Antibody variants against a Haemophilus phage HP1 protein

The target is the uncharacterized 12.7 kDa protein in the lys 3' region of Haemophilus phage HP1.

Target sequence: MEKLYLDLLITGEDITLDSGNQPLICDNRISIAQDIKHAILESGLATQLIAERSRILRRDIILQMVLLVEEDVRLIPGTVSISEERLGQLFITAETYEFGRLDELELRLNE

Starting antibody Fv, numbered sequentially along each chain: VH: QVQLVQSGAEVKKPGSSVKVSCKASGGSSSRALYSWVRQAPGQGLEYLGWIITDSGETKYNEKFKGRVTITADKSTSTAYMELSSLRSEDTAVYYCARNSGHGKFRGAGAYWGQGTMVTVSS VL: DVVMTQSPLSLPVTLGQPASISCRSSQSLLGGRGQTFLYWFQQRPGQSPRRLIYKASNRDSGVPDRFSGSGSGTDFTLKISRVEAEDVGVYYCMQAFTAERTFGQGTKLEIK

A model of the two together, with the target as the first chain:
């Protein structure tokens, strides 16, 4: 029963759990994910990326976004990755000190 | 620009608690990280913990675990630090510091309060 | 816990001369993208701390250009090219690589 329950909790997510932190872990990961989106949108880097057509310069803007996201004290430096699948579609991953790896975050800049 | 104003000096007896407030004014960001730092007379700076407003997420220095509680009231732009089971060693100036904006929390100390002297004596 | 060690703890300097303050961390403060999570603060007598340098080498707004920070990994330096009377105070390094953040012991800068 307990092993099956824990297996079900783990299979849908890429996180580490302990028995005392389940509800807090989920809430805090959502809060951190929202903060990452807001940081990028508030920075002006998203506006720069939308306006930029050079592939090299777009990659530089995305690197600046990674550096900005690493300003969040809850994230482990060096674990932030941002990729652009298509123009204006970003996927972000990161690891936290307290709450495990975040689910992949999608940010659409063109809408 | 943000200004941080802390509550006034306090004199406390050993074993009691103190709650220091830190009110922000002049800023516009709704999400902030408040850090608490103390300085005993003639000593260096010692980190106590932080809180992120809105979510209420906190992190404490393990040295103070169980004795320090940090809270915030977003509606009044005020952060609080409560230290319980006070000892004479807790005599210090207590500072709040703030960063604001989403994801801009590392390197706290962009804005500092004036400090609150807490004296613990019998 | 990341331990931050400053040297010297007391630094008497003649006006107009350079000053150098060292800070060492017990672990690397380097992020995966070259960022260094090391910060410098100044506390003038009777005042709250003021941030001077962020991420090892970047001056905050309003900080005179005679202040500079350098270093990476575990060894860091704050330099003042020509000390002025207003520079008297205590200087602290701080790491923010970990969530718990830690300060160095402080370096008291005095005019001879």
């Amino acid at each position: 029963m307990e092993k099956l329950y824990l297996d079900l909790l783990i299979t849908g997510e890429d996180i580490t759990l302990d028995s005392g932190n389940q509800p807090l872990i989920c809430d805090n990961r959502i809060s951190i994910a929202q903060d990452i989106k807001h940081a990028i949108l508030e920075s002006g880097l998203a506006t720069q990326l939308i306006a930029e057509r050079s592939r090299i310069l777009r990659r530089d803007i995305i690197l600046q976004m990674v550096l900005l996201v690493e300003e969040d004290v809850r994230l482990i430096p060096g674990t932030v990755s941002i990729s652009e699948e298509r123009l204006g579609q970003l996927f972000i991953t990161a690891e936290t000190y307290e709450f495990g790896r975040l689910d992949e975050l999608e940010l659409r800049l063109n809408e | 620009q943000v200004q941080l104003v802390q509550s006034g000096a306090e004199v406390k007896k050993p074993g009691s608690s103190v709650k220091v407030s830190c009110k922000a004014s002049g800023g516009s960001s709704s999400r902030a990280l408040y850090s608490w730092v103390r300085q005993a007379p003639g000593q260096g700076l010692e980190y106590l913990g932080w809180i992120i407003t809105d979510s209420g997420e906190t992190k404490y220095n393990e040295k103070f675990k169980g004795r320090v509680t940090i809270t915030a009231d977003k509606s009044t732009s005020t952060a609080y630090m409560e230290l319980s089971s006070l000892r004479s060693e807790d005599t210090a100036v207590y500072y709040c510091a703030r960063n604001s904006g989403h994801g801009k929390f590392r390197g706290a100390g962009a804005y500092w309060g004036q400090g609150t002297m807490v004296t613990v004596s019998s | 816990d990341v331990v931050m060690t400053q040297s010297p703890l007391s630094l008497p300097v003649t006006l107009g001369q350079p000053a150098s303050i060292s800070c060492r961390s017990s672990q690397s403060l380097l992020g995966g993208r070259g960022q260094t999570f090391l910060y410098w603060f100044q506390q003038r007598p009777g005042q709250s701390p003021r941030r001077l340098i962020y991420k090892a080498s970047n001056r905050d707004s309003g900080v005179p250009d005679r202040f500079s920070g350098s270093g990476s990994g575990t060894d860091f330096t704050l330099k003042i090219s020509r000390v002025e009377a207003e520079d008297v105070g205590v200087y602290y390094c701080m790491q923010a690589f970990t969530a718990e953040r830690t300060f160095g012991q402080g370096t008291k800068l005095e005019i001879k």

Every structure and effect described here comes from a computed model of the interface, not from measurement.

1. Swapping light-chain threonine 98 to valine in CDR-L3 is predicted to be harmless but no help, so the starting design remains the current lead. Both side chains only graze target Val73 and Tyr97. They are similar in size, and the tie suggests that the threonine hydroxyl contributes little here.

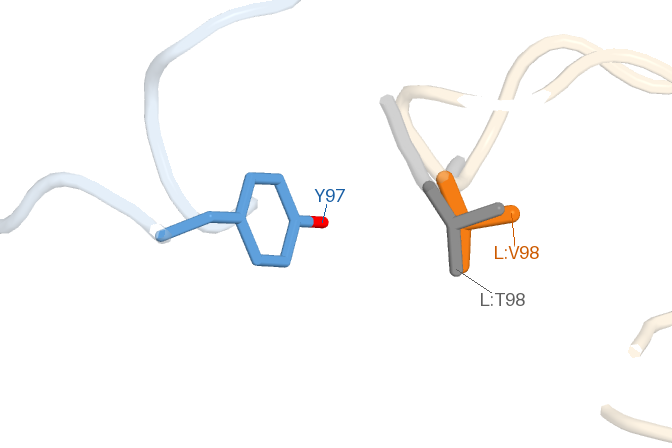
Light-chain threonine 98 to valine beside target Tyr97, with the old side chain in gray, the new one in orange and the target in blue. Each close-up shows one of several predicted models, with close polar atoms joined by dashes; the description keeps to bonds found in a majority of the models.

2. With heavy-chain phenylalanine 105 to proline in CDR-H3, computed binding goes down sharply. In the current lead the ring rests against target Asp72. The variant cannot be placed reliably on the target, so its contacts offer no explanation, though proline's restricted backbone and missing amide hydrogen may suit this loop poorly.

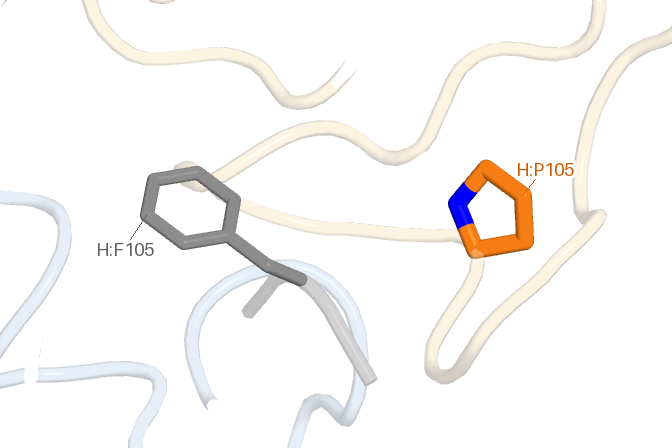
Heavy-chain phenylalanine 105 to proline, with the old binder laid onto the new pose.

3. Heavy-chain glutamate 57 to tyrosine, in CDR-H2, ranks worse than the current lead. The glutamate forms a salt bridge with target Arg74, despite lying near the like charge of target Asp35. Tyrosine lies against target Arg74 and Phe99 and hydrogen-bonds to Glu98, but cannot pair charges. Light-chain Gln35 also loses its hydrogen bonds to the target, and the new contacts apparently do not cover these losses.

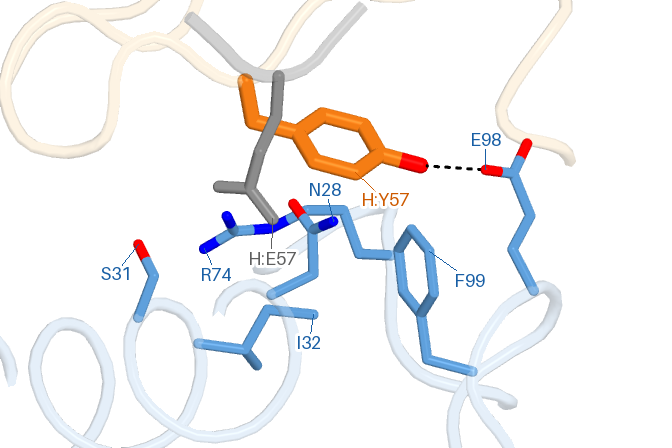
Heavy-chain glutamate 57 to tyrosine, among target residues including Arg74, Glu98 and Phe99.

4. Changing heavy-chain glycine 103 to lysine in CDR-H3 is computed to be strongly unfavorable. The glycine only brushes target Glu71, and the variant has no dependable modelled pose. Although a positive charge might seem suited to an acidic neighbor, the loop may need glycine's small size or backbone freedom.

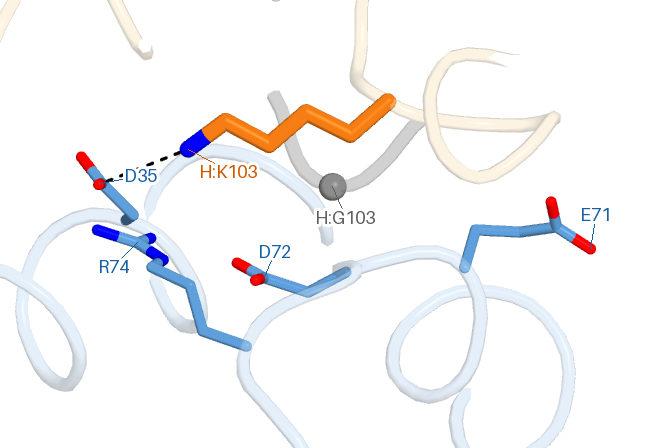
Heavy-chain glycine 103 to lysine near target Asp35, Glu71, Asp72 and Arg74, with the old binder laid onto the new pose.

5. The variant with light-chain phenylalanine 97 to methionine, in CDR-L3, probably ranks worse and is not kept. Either residue sits against target Pro77 and makes a backbone hydrogen bond to target Tyr97, so the contacts do not explain a difference. A flat aromatic face may cover the proline ring better than a flexible chain does.

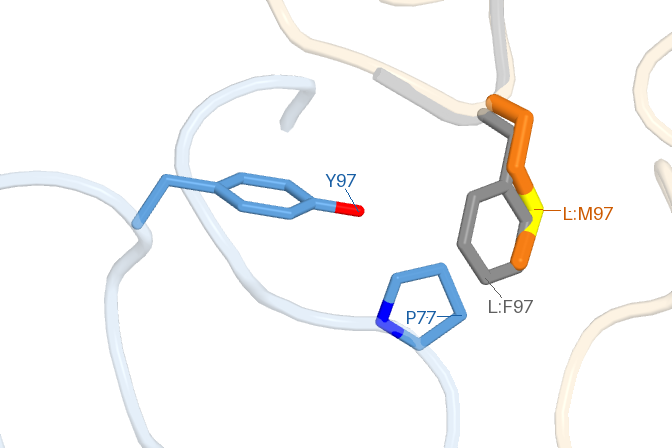
Light-chain phenylalanine 97 to methionine, with target Pro77 and Tyr97.

6. Heavy-chain isoleucine 52 to aspartate, in CDR-H2, is predicted to be harmful. Isoleucine presses against target Arg74. Aspartate replaces that packing with a salt bridge to the same arginine, but also brings a negative charge close to target Asp35. Lost nonpolar contact and added repulsion plausibly outweigh the new charge pair.

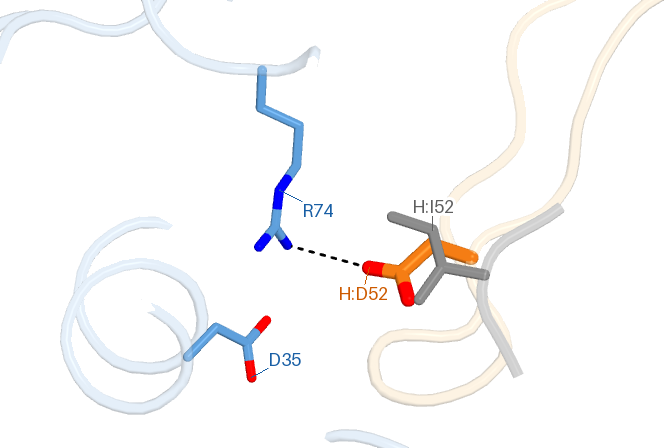
Heavy-chain isoleucine 52 to aspartate near target Asp35 and Arg74, with the old binder laid onto the new pose.

7. For light-chain alanine 99 to proline in CDR-L3, computed binding goes up, and this variant becomes the current lead. Alanine hardly reaches target Val73 and Tyr97, whereas proline settles against Tyr97. Proline rings often pair well with aromatic side chains, and that contact, perhaps with a stiffer loop, is the likely source of the gain.

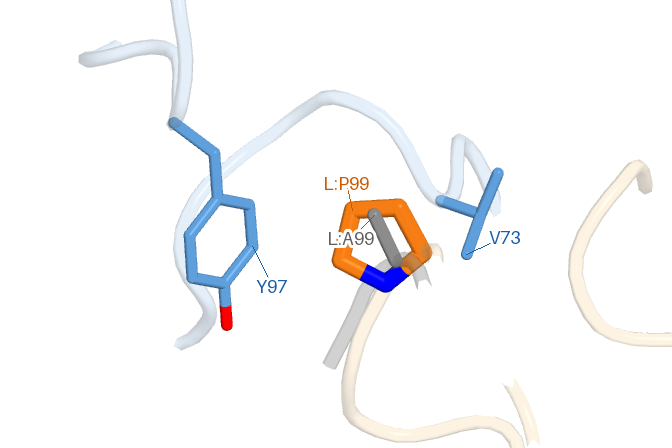
Light-chain alanine 99 to proline, with target Val73 and Tyr97.

8. Swapping heavy-chain histidine 102 to glycine in CDR-H3 gives a variant that ranks worse than the new lead. Histidine leans on target Glu42, while glycine makes only glancing contact with target Ala39, Glu42 and Leu68. A side chain seems to be needed here to reach the target's helical surface.

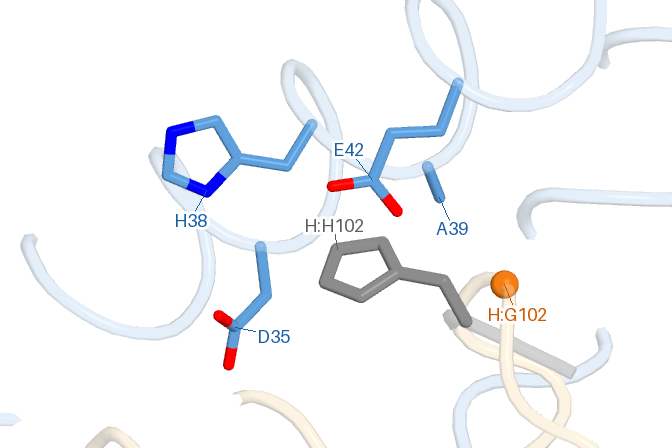
Heavy-chain histidine 102 to glycine, with target Asp35, His38, Ala39 and Glu42.

9. Light-chain glutamine 35 to leucine, in CDR-L1, is predicted to be very harmful. Glutamine lies against target Leu67 and hydrogen-bonds both to its backbone and to target Glu70. No trustworthy pose emerges for the variant, but a leucine side chain cannot make those bonds, which suggests that the polar amide matters.

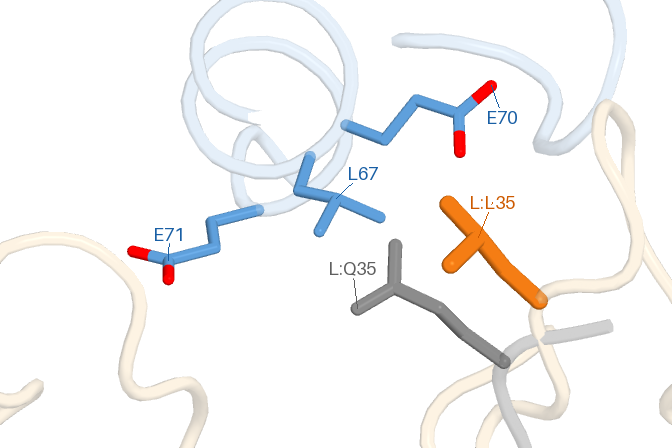
Light-chain glutamine 35 to leucine, with target Leu67, Glu70 and Glu71.

10. The swap of light-chain arginine 33 to tyrosine in CDR-L1 is computed to be favorable, and it joins light-chain Pro99 in the current lead. Arginine lies across a nonpolar helical patch of target Leu63, Val66 and Leu67. Tyrosine keeps those contacts and adds a hydrogen bond to the backbone of target Val80. An uncharged ring with a polar tip probably suits this patch better than a charged group.

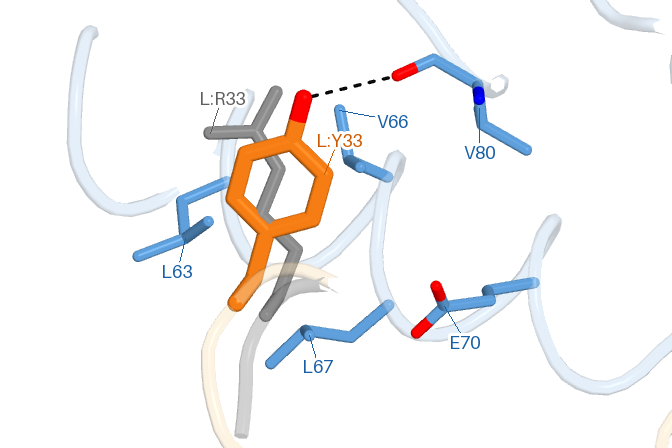
Light-chain arginine 33 to tyrosine, with target Leu63, Val66, Leu67, Glu70 and Val80.

11. Heavy-chain phenylalanine 105 to proline, now made in the updated lead, ranks worse. Here phenylalanine touches target Asp72, and its backbone hydrogen-bonds to that of target Glu71. Proline fits against target Glu71, Asp72 and Val73 but lacks the bond, and heavy-chain Trp50 loses contact with target Arg74. The result again points to a backbone that tolerates proline poorly.

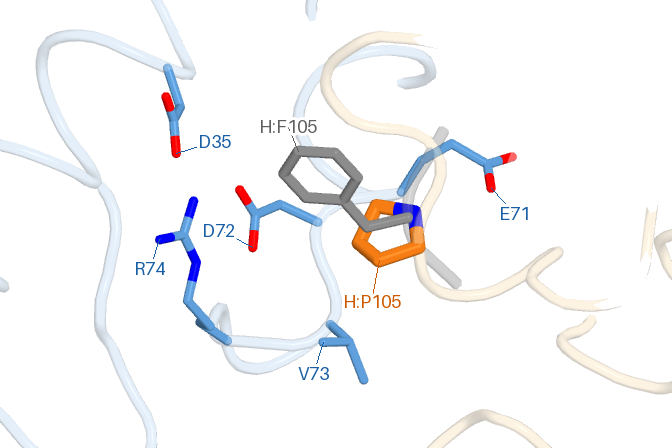
Heavy-chain phenylalanine 105 to proline, with target Asp35, Glu71, Asp72, Val73 and Arg74.

12. Changing heavy-chain phenylalanine 105 to glutamine leaves computed binding about level, and the current lead keeps phenylalanine. Glutamine gives up the backbone bond to target Glu71, but contacts target Asp72 and Val73 and hydrogen-bonds to the Val73 backbone. The aromatic ring thus appears dispensable, and the replacement bond may be why glutamine fares better than proline.

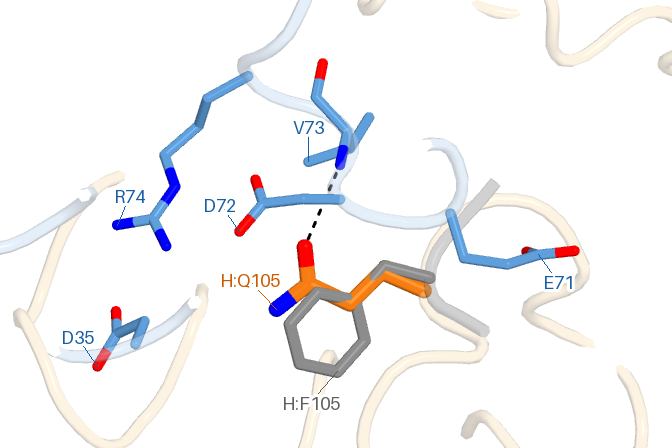
Heavy-chain phenylalanine 105 to glutamine, with target Asp35, Glu71, Asp72, Val73 and Arg74.

13. Heavy-chain isoleucine 52 to glutamine is computed to be unfavorable. Close packing against target Arg74 gives way to faint contact with target Asp35, Asp72 and Arg74, and heavy-chain Trp50 also slips off that arginine. Since neutral glutamine and charged aspartate both fall short, lost nonpolar packing is a likelier shared cause than repulsion.

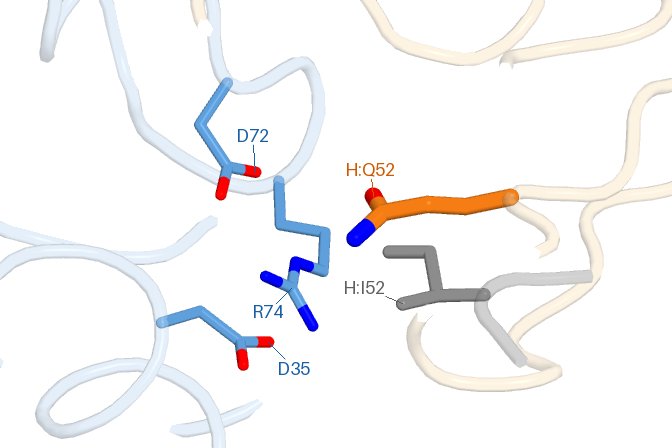
Heavy-chain isoleucine 52 to glutamine, with target Asp35, Asp72 and Arg74.

14. With light-chain glutamine 35 to asparagine, computed binding goes down. The shorter amide still touches target Leu67 and hydrogen-bonds to target Glu70, but no longer bonds to the Leu67 backbone. Together with the leucine variant, this suggests that the position needs both an amide and glutamine's reach.

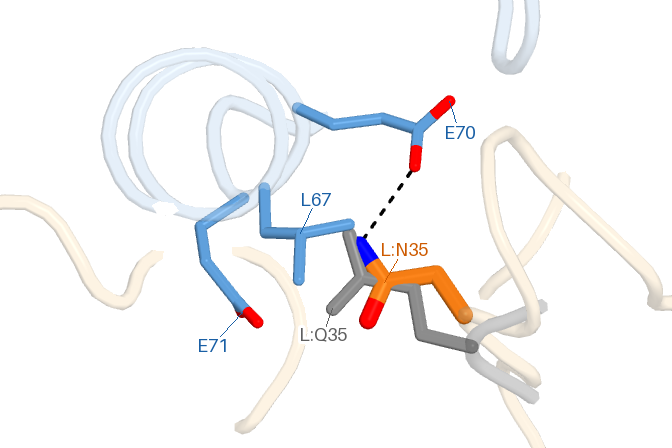
Light-chain glutamine 35 to asparagine, with target Leu67, Glu70 and Glu71.

15. The variant with heavy-chain histidine 102 to tyrosine ranks about the same as the current lead and is not carried forward. Histidine contacts target Glu42 and hydrogen-bonds to its backbone. Tyrosine instead lies along target Asp35, His38 and Ala39, hydrogen-bonding to Asp35 and His38. Unlike glycine, either polar ring seems able to engage this helix.

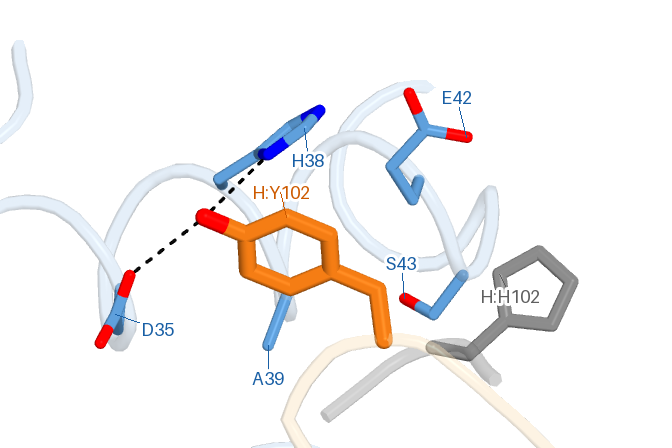
Heavy-chain histidine 102 to tyrosine, with target Asp35, His38, Ala39, Glu42 and Ser43.

16. Light-chain glycine 31 to serine, in CDR-L1, is predicted to be helpful and enters the current lead. Glycine only skims target Glu70 and Pro77, while serine hydrogen-bonds to Glu70 and nestles against Pro77. Nearby, light-chain Gly32 loses its backbone bond to target Glu70, and light-chain Tyr33 trades packing against target Leu63 for Gly78 and Val80. The small polar side chain probably improves the loop's overall fit.

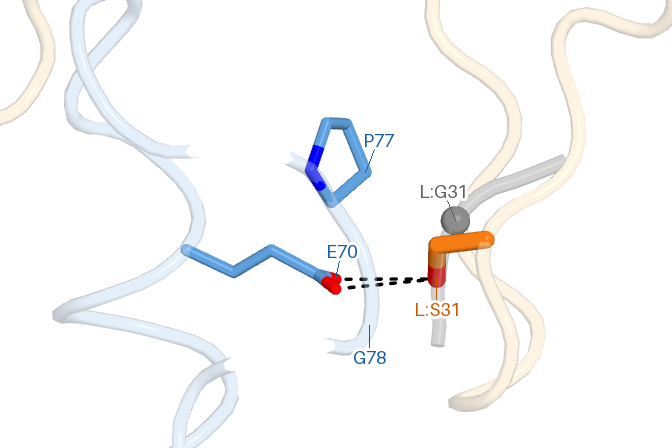
Light-chain glycine 31 to serine, with target Glu70, Pro77 and Gly78.

The best design overall carries three light-chain swaps: alanine 99 to proline, arginine 33 to tyrosine and glycine 31 to serine. It ranks far better than the start, and its interface is predicted with confidence.

Final sequence: VH: QVQLVQSGAEVKKPGSSVKVSCKASGGSSSRALYSWVRQAPGQGLEYLGWIITDSGETKYNEKFKGRVTITADKSTSTAYMELSSLRSEDTAVYYCARNSGHGKFRGAGAYWGQGTMVTVSS VL: DVVMTQSPLSLPVTLGQPASISCRSSQSLLSGYGQTFLYWFQQRPGQSPRRLIYKASNRDSGVPDRFSGSGSGTDFTLKISRVEAEDVGVYYCMQAFTPERTFGQGTKLEIK

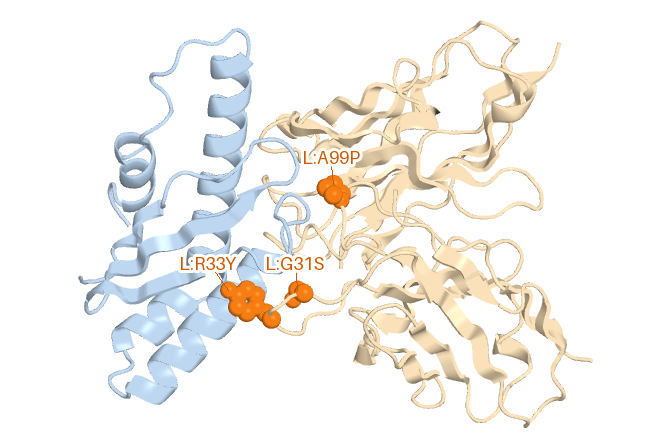
The whole final complex, with the target in pale blue, the binder in pale orange and side chains that differ from the start as orange spheres.

The predictions favor a binder that grips target residues Glu70 through Pro77 with both chains. Heavy-chain Arg106 hydrogen-bonds to the backbone of this stretch, heavy-chain Trp50 covers target Val73 and Arg74, and light-chain Phe37 covers target Glu70 and Pro77. Light-chain Lys55 and heavy-chain Lys59 form salt bridges with target Glu71 and Glu98, respectively. No variant changes these binder residues, so their roles rest on modelled contacts alone.

On the light chain, the predictions favor a small hydrogen-bonding serine at 31, tyrosine over the nonpolar patch at 33, glutamine's full-length amide at 35, probably phenylalanine at 97, and proline at 99 against target Tyr97. On the heavy chain, they favor nonpolar Ile52 and acidic Glu57 around target Arg74, a polar ring at 102 and glycine at 103, with either phenylalanine or glutamine at 105.

The predictions argue against shortening light-chain Gln35 or making it nonpolar. In the heavy chain, the swaps to avoid are a polar or acidic residue at 52, tyrosine at 57, glycine at 102, lysine at 103 and proline at 105.